The target is a SAM-dependent methyltransferase from Spirochaeta.

Target sequence: MRLYEKLAAEYKDIFPSSREKVDFIENFLKEGELQRILDIGCASGEFACQLSSASRKITGIDLDPFMIEEAKAQSPPESDITIHFEQAEMLRFLSDSAPDRFDLVSCLGNTIVYLDGEPELNEFLCSAKKALKKQGSLIIQILNYSNPVIVPGFTFPRAETGNIEFKREYVSLEDPGELGFKTYVKDKSTGETGTDLHRHNLFSSSRIAQMAKDIGFVNTHIFGGYDGKECEKSDFFHLLVLEK

Starting minibinder sequence: VTEEELEETKQKVMEAHKELMDARYAVYGKEPEGPGNEPIPKNESPEAIERFYEAYEVYQSYWRLYKKMKKELEQ

Predicted structure:
Amino acid sequence: MRLYEKLAAEYKDIFPSSREKVDFIENFLKEGELQRILDIGCASGEFACQLSSASRKITGIDLDPFMIEEAKAQSPPESDITIHFEQAEMLRFLSDSAPDRFDLVSCLGNTIVYLDGEPELNEFLCSAKKALKKQGSLIIQILNYSNPVIVPGFTFPRAETGNIEFKREYVSLEDPGELGFKTYVKDKSTGETGTDLHRHNLFSSSRIAQMAKDIGFVNTHIFGGYDGKECEKSDFFHLLVLEK
Amino acid sequence: VTEEELEETKQKVMEAHKELMDARYAVYGKEPEGPGNEPIPKNESPEAIERFYEAYEVYQSYWRLYKKMKKELEQ
Repeated sequence: MRLYEKLAAEYKDIFPSSREKVDFIENFLKEGELQRILDIGCASGEFACQLSSASRKITGIDLDPFMIEEAKAQSPPESDITIHFEQAEMLRFLSDSAPDRFDLVSCLGNTIVYLDGEPELNEFLCSAKKALKKQGSLIIQILNYSNPVIVPGFTFPRAETGNIEFKREYVSLEDPGELGFKTYVKDKSTGETGTDLHRHNLFSSSRIAQMAKDIGFVNTHIFGGYDGKECEKSDFFHLLVLEK
Repeated sequence: VTEEELEETKQKVMEAHKELMDARYAVYGKEPEGPGNEPIPKNESPEAIERFYEAYEVYQSYWRLYKKMKKELEQ
């Protein structure tokens, strides 16, 4: 299939990786030691590649096989010994993981809202904690659904390249605890279009932090951005740092 | 809770949502702009911002009420 392959190939041009994100994550890694990192929802792999080094071994997973194919194709050859990309579903991958395997698990890009309600969120937190080493960190980025901008009818800023048009919006669903994440993709050269609708669960960062405390994460913190500012009600997204 | 009361509340949710969209349009425009995912406001006047936040509170109030009534009626 050409349409979604093209979207994956253009993804880095639509959503360029930022050094600020890498700098934030590095605050939770140890220097001078081998660090094992899992990046859940790695997309086309730009963040994982920027984060990797000789002392960091990174596993990137994504459910989308075209994102994983692109991640492998774009990675420098020398990164093959430090980065592994794999198509995987996050709950299955974590449940199959050995305990105490990772120094850090990241779940960025609002990936957490694809989990089906609090039972799956609880399973995710429990499984991630088990997969983390002692003193390891789980880092989650989630949209702040208490922000007045993020309601049904919200349209994300237009994303496009010379080849691809990518529109994203939130629409109403019957359950008020959810939003429909509606996407449109157009190949400008062929006119081919595709649409998708995904159910996003409107988890709150404060509720996730409380669940993590109940599960036994020893420290929980919520930031309002990758610069490490304290969270506010007006933030567009929150970053949770949950320490085992 | 009756079916009629639920439908009346649903209409108030729809009316509040329409005002919320109008108020949001006044701040961000019809097609929001910005790098990545976060839209950039085009009109930051105190009046437009206040209208937007007030509309949000009204919408949330009716939406919470509707959700509660619907759950009760379905039991």

Every structure and binding effect described here is computed, so however plausible it looks, it remains a prediction that has not been measured.

## Round 1: Gly36 to Tyr

The complex with the binder bearing Gly36 to Tyr is predicted to be looser than with the parent, the best design so far. In the binder's loop, Gly36 lies just within reach of the target's Pro157 and Arg168. Tyrosine only grazes the target's Ser18 instead, although binder Trp63 gains contact with target Gly177. The loop may need glycine's small size or backbone freedom here. The starting design remains the parent.

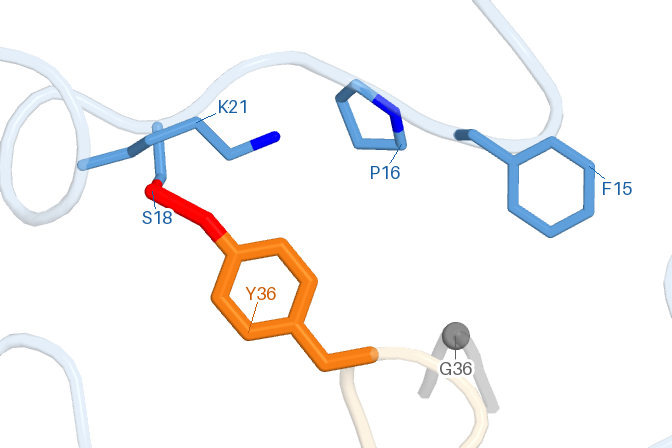
Gly36 to Tyr near target Phe15, Pro16, Ser18 and Lys21, with the old residue in gray, the new one in orange and the target's residues in blue. These views use one predicted model apiece and draw its polar contacts as dashes; the discussion ignores those that don't recur across predictions.

## Round 2: His17 to Asn

Judged against the parent, the His17 to Asn variant has a firmer predicted hold on the target. His17, in the binder's first helix, leans on target Pro152 and hydrogen-bonds to its backbone. Asparagine keeps the bond without the ring contact. Elsewhere, binder Lys10 gains a hydrogen bond to the backbone of target Glu174, while binder Arg24 and Tyr59 meet target Val149 and Val151, respectively. A smaller hydrogen-bond donor may let the helices settle closer. The swap is kept.

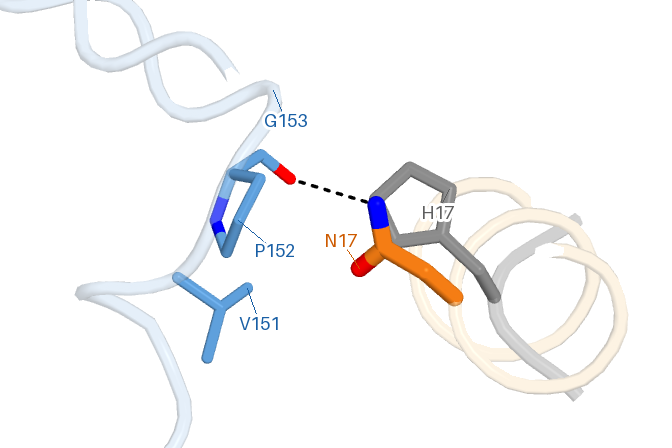
His17 to Asn beside target Val151, Pro152 and Gly153.

## Round 3: Val13 to Met

Relative to the parent, Val13 to Met seems, in the prediction, to strongly disfavor complex formation. Val13, in the first helix, rests against target Pro176. With methionine, no reliable bound arrangement emerges, so there are no new contacts to compare. The longer side chain may not fit a space that suits compact valine. Val13 stays.

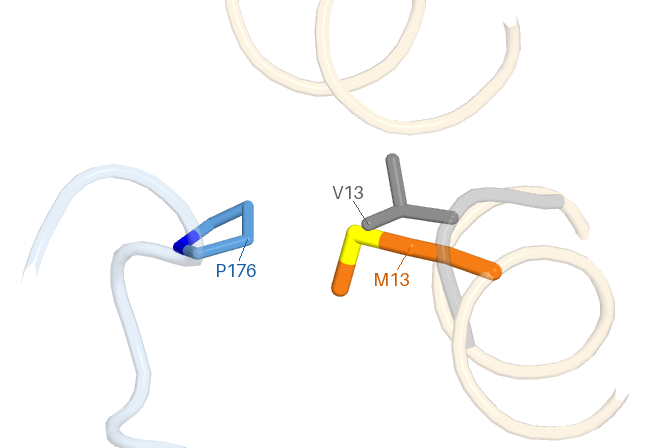
Val13 to Met with target Pro176.

## Round 4: Phe52 to Gly

After Phe52 to Gly, the binder is expected to bind much more loosely. Phe52, in the second helix, covers target Pro148 and Val149, and the variant cannot be placed on the target with confidence. Glycine removes the whole nonpolar side chain and tends to destabilize helices, either of which could explain the loss. The parent is unchanged.

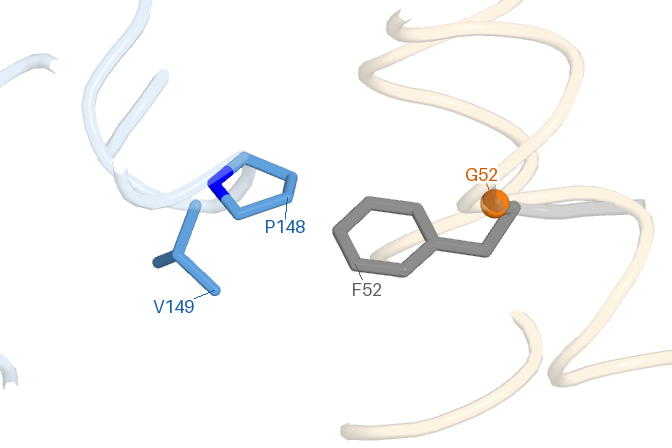
Phe52 to Gly, laid onto the parent's pose, beside target Pro148 and Val149.

## Round 5: Met21 to Leu

Incorporating Met21 to Leu is predicted to boost affinity. Both side chains reach from the first helix to target Gly153, so the contacts do not explain the gain. Leucine is less flexible than methionine and may cover the exposed glycine backbone with less loss of freedom. Leu21 is carried forward.

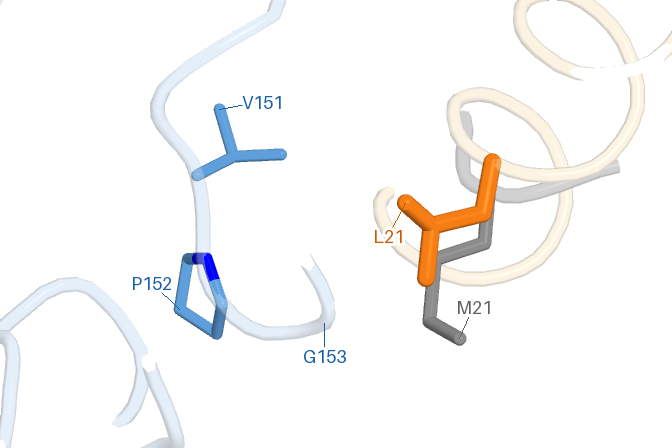
Met21 to Leu beside target Val151, Pro152 and Gly153.

## Round 6: Asn37 to Asp

The modelled complex with the binder bearing Asn37 to Asp is likely tighter than with the parent. This loop residue sits against target Phe156 and Phe236 before and after the swap, but its hydrogen bond to target Arg168 becomes a salt bridge. Aspartate has nearly the same shape as asparagine, so it probably adds charge attraction without disturbing the fit. The variant becomes the parent.

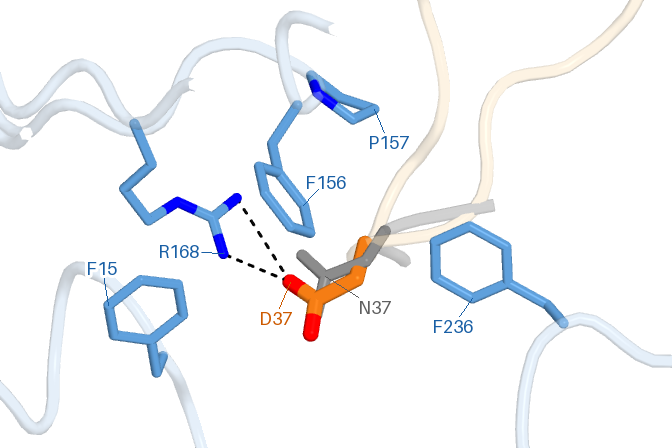
Asn37 to Asp among target Phe15, Phe156, Pro157, Arg168 and Phe236.

## Round 7: Gln60 to Met

Against the parent, the Gln60 to Met variant's computed hold on the target is looser. Neither residue makes lasting contact with the target from this spot in the second helix. Nearby, binder Trp63 gains a hydrogen bond to the backbone of target Pro176 but loses its packing against Asp175, Pro176 and Glu178. The cost may therefore be indirect, through a shifted tryptophan. Gln60 stays.

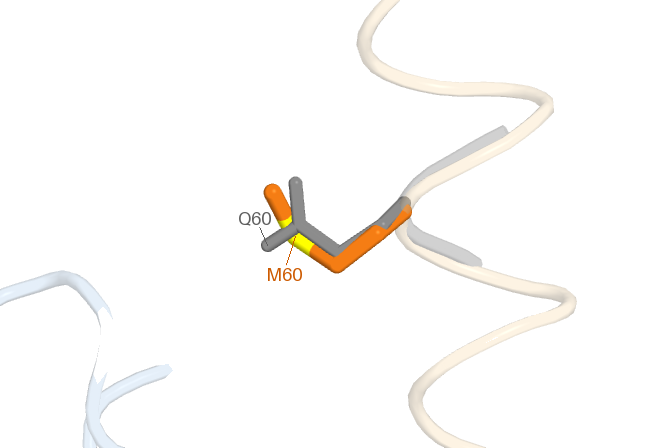
Gln60 to Met, with no target residue near enough to draw.

## Round 8: Tyr53 to Leu

Tyr53 to Leu is predicted to strongly disfavor complex formation relative to the parent. Tyr53, in the second helix, lies against target Pro148, and the leucine variant has no dependable binding pose. Aromatic rings pair well with proline rings, and branched leucine may be unable to supply that flat surface. The swap is dropped.

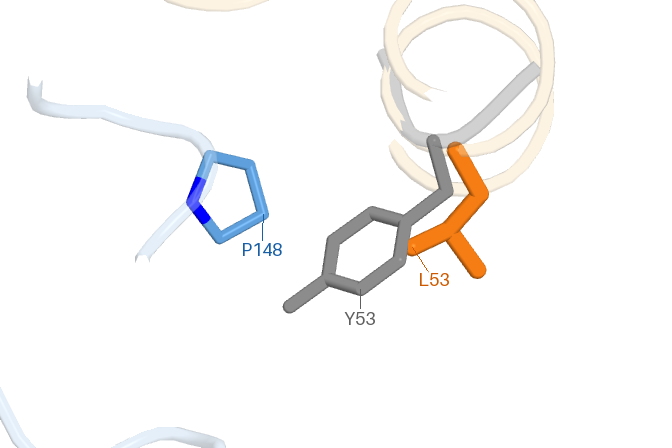
Tyr53 to Leu, laid onto the parent's pose, beside target Pro148.

## Round 9: Lys10 to Arg and Arg24 to Ile

After Lys10 to Arg and Arg24 to Ile together, the binder is expected to bind tighter. Both sit in the first helix. Arg10 keeps the lysine's contact with target Pro176 but loses its hydrogen bond to the Glu174 backbone. Arg24 touches target Phe154 in the parent, whereas Ile24 meets Val149, a natural nonpolar partner. Binder Asn17 and Leu21 also gain contact with target Pro152. Closer packing along the helix may be the benefit, but neither swap can be credited alone. Both are kept.

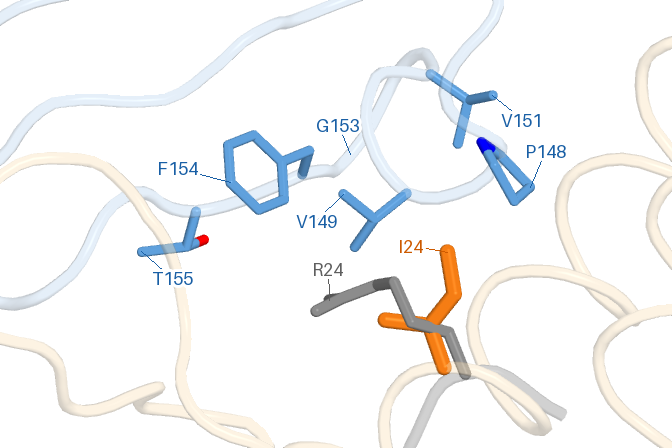
Arg24 to Ile near target Pro148, Val149, Val151, Gly153, Phe154 and Thr155.

## Round 10: Asp22 to Ala

Incorporating Asp22 to Ala is predicted to reduce affinity sharply. Asp22, in the first helix, has no stable contact with the target, yet the alanine variant yields no trustworthy complex. The interface contacts do not explain this, though the aspartate might support the binder's own fold. Asp22 stays.

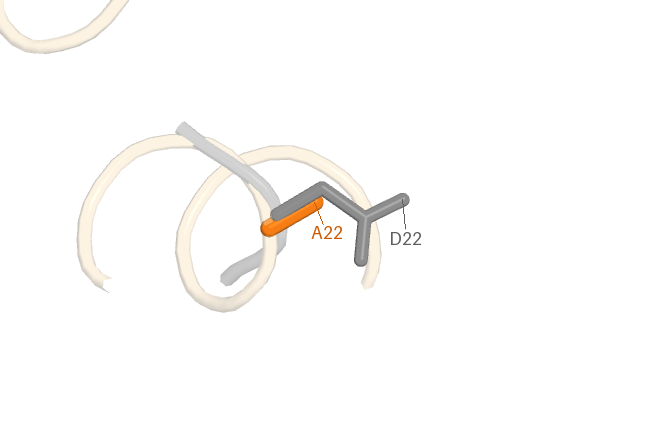
Asp22 to Ala, laid onto the parent's pose, with no target residue in drawing range.

## Round 11: Ser45 to Ala

The predicted complex with the binder bearing Ser45 to Ala is about as tight as with the parent. Neither serine nor alanine engages the target from this loop position, which is consistent with the hydroxyl mattering little. The parent keeps Ser45.

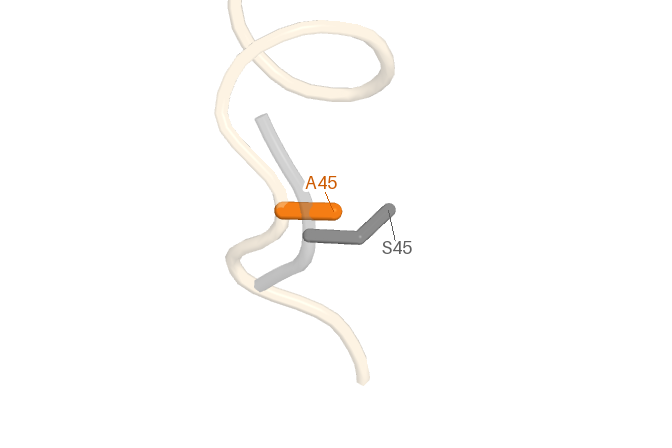
Ser45 to Ala, with no target residue close enough to show.

## Round 12: Leu20 to Tyr and Asp37 to Glu

Judged against the parent, the variant with Leu20 to Tyr and Asp37 to Glu has a far looser predicted hold. Leu20, in the first helix, contacts target Val151, while Asp37 in the loop touches target Phe156 and Phe236 and pairs with Arg168. The variant finds no convincing pose. Tyrosine may crowd the valine, or the longer glutamate may misplace the charge, and this round cannot separate the two. Neither is kept.

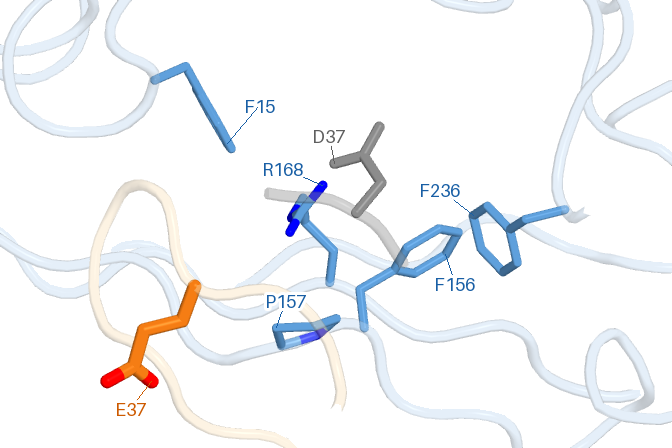
Asp37 to Glu, laid onto the parent's pose, among target Phe15, Phe156, Pro157, Arg168 and Phe236.

## Round 13: Arg10 to Phe

Relative to the parent, Arg10 to Phe seems to weigh heavily against complex formation in the model. Arg10 lies along target Pro176, as lysine did earlier, but with phenylalanine the binder's placement becomes uncertain. The proline is flanked by acidic residues, including Glu174 and Asp175, so a flexible, positive side chain may suit it better than a rigid, neutral ring. Arg10 stays.

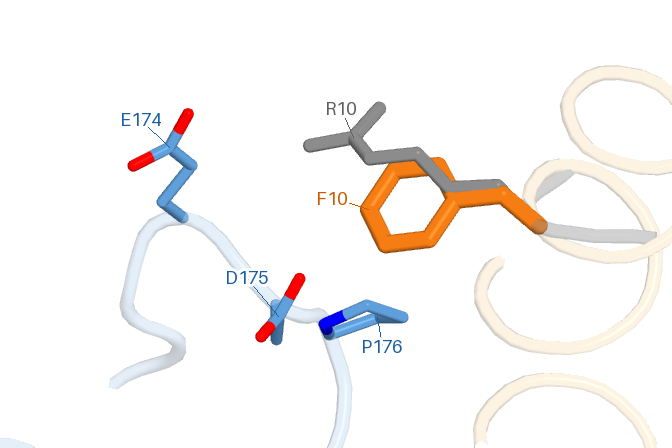
Arg10 to Phe, laid onto the parent's pose, near target Glu174, Asp175 and Pro176.

## Round 14: Phe52 to Leu

After Phe52 to Leu, the binder is predicted to bind tighter. Phenylalanine touches target Pro148 and Val149, and leucine retains only Pro148. Binder Tyr56 gains packing with target Ser146 and Asn147, while binder Leu21 loses target Pro152 and binder Pro39 loses target Val149. Taken with the glycine variant, this suggests that the position needs nonpolar bulk, but that a little less lets the second helix seat better. Leu52 is carried forward.

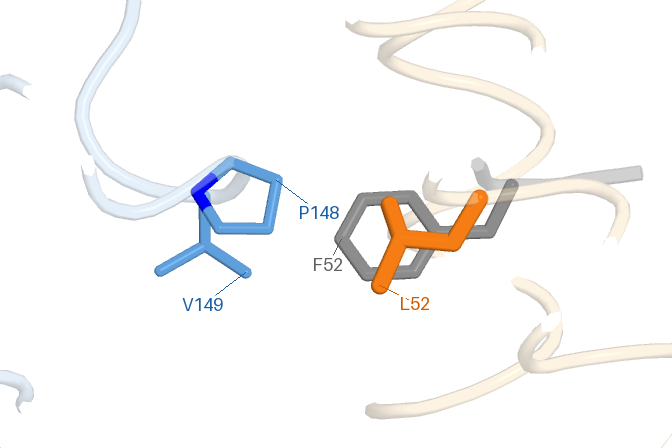
Phe52 to Leu beside target Pro148 and Val149.

## Round 15: Tyr56 to Phe

Incorporating Tyr56 to Phe is expected to leave affinity about the same. Tyr56, in the second helix, lies across target Ser146, Asn147 and Pro148 and hydrogen-bonds to the Ser146 backbone. Phenylalanine loses that bond, keeps the packing and adds target Val151, while binder Asp37 gains contact with target Phe236. The hydroxyl may contribute little, or the new contacts may offset its loss. The parent keeps Tyr56.

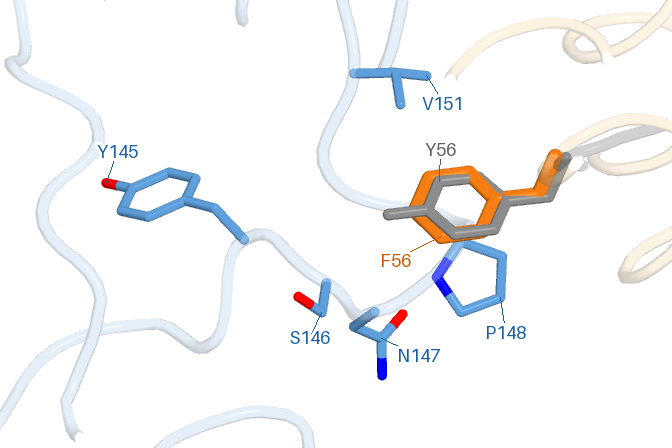
Tyr56 to Phe near target Tyr145, Ser146, Asn147, Pro148 and Val151.

## The resulting design

The best design comes from round 14 and carries Arg10, Asn17, Leu21, Ile24, Asp37 and Leu52. It is predicted to bind far better than the starting design, with a confidently modelled interface.

Final sequence: VTEEELEETRQKVMEANKELLDAIYAVYGKEPEGPGDEPIPKNESPEAIERLYEAYEVYQSYWRLYKKMKKELEQ

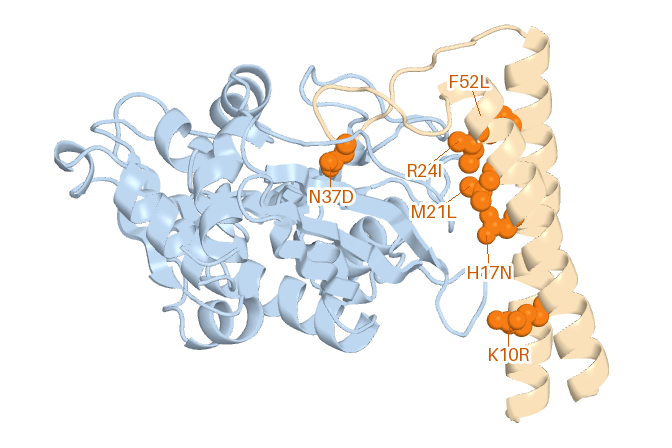
The whole final complex, with the target in pale blue, the binder in pale orange and the side chains that differ from the start as orange spheres.

## What the target wants

The predictions favor close, largely nonpolar coverage of the target's loop from Ser146 to Gly153. Target Pro148 is best met by leucine at binder position 52 and aromatic rings at 53 and 56. Binder Leu20 and Tyr59 cover target Val151, Ile24 and Tyr28 cover Val149, and Leu21 covers Gly153. A compact hydrogen-bond donor at position 17 suits the backbone of target Pro152.

In the binder's loop, the predictions favor glycine at 36 and aspartate at 37, both facing target Arg168, with Pro39 against target Phe154 and Phe236. Around target Pro176, they favor a flexible, positive residue at 10, compact valine at 13 and an undisturbed Trp63. Binder Tyr66 and Lys70, never varied, add a hydrogen bond and a salt bridge to target Asp175.

The predictions argue against extra bulk at binder positions 13 and 36, phenylalanine at 10, glycine at 52, leucine at 53, and enlarging 20 and 37 together. They also favor leaving Asp22 and Gln60 in place, even though neither steadily touches the target.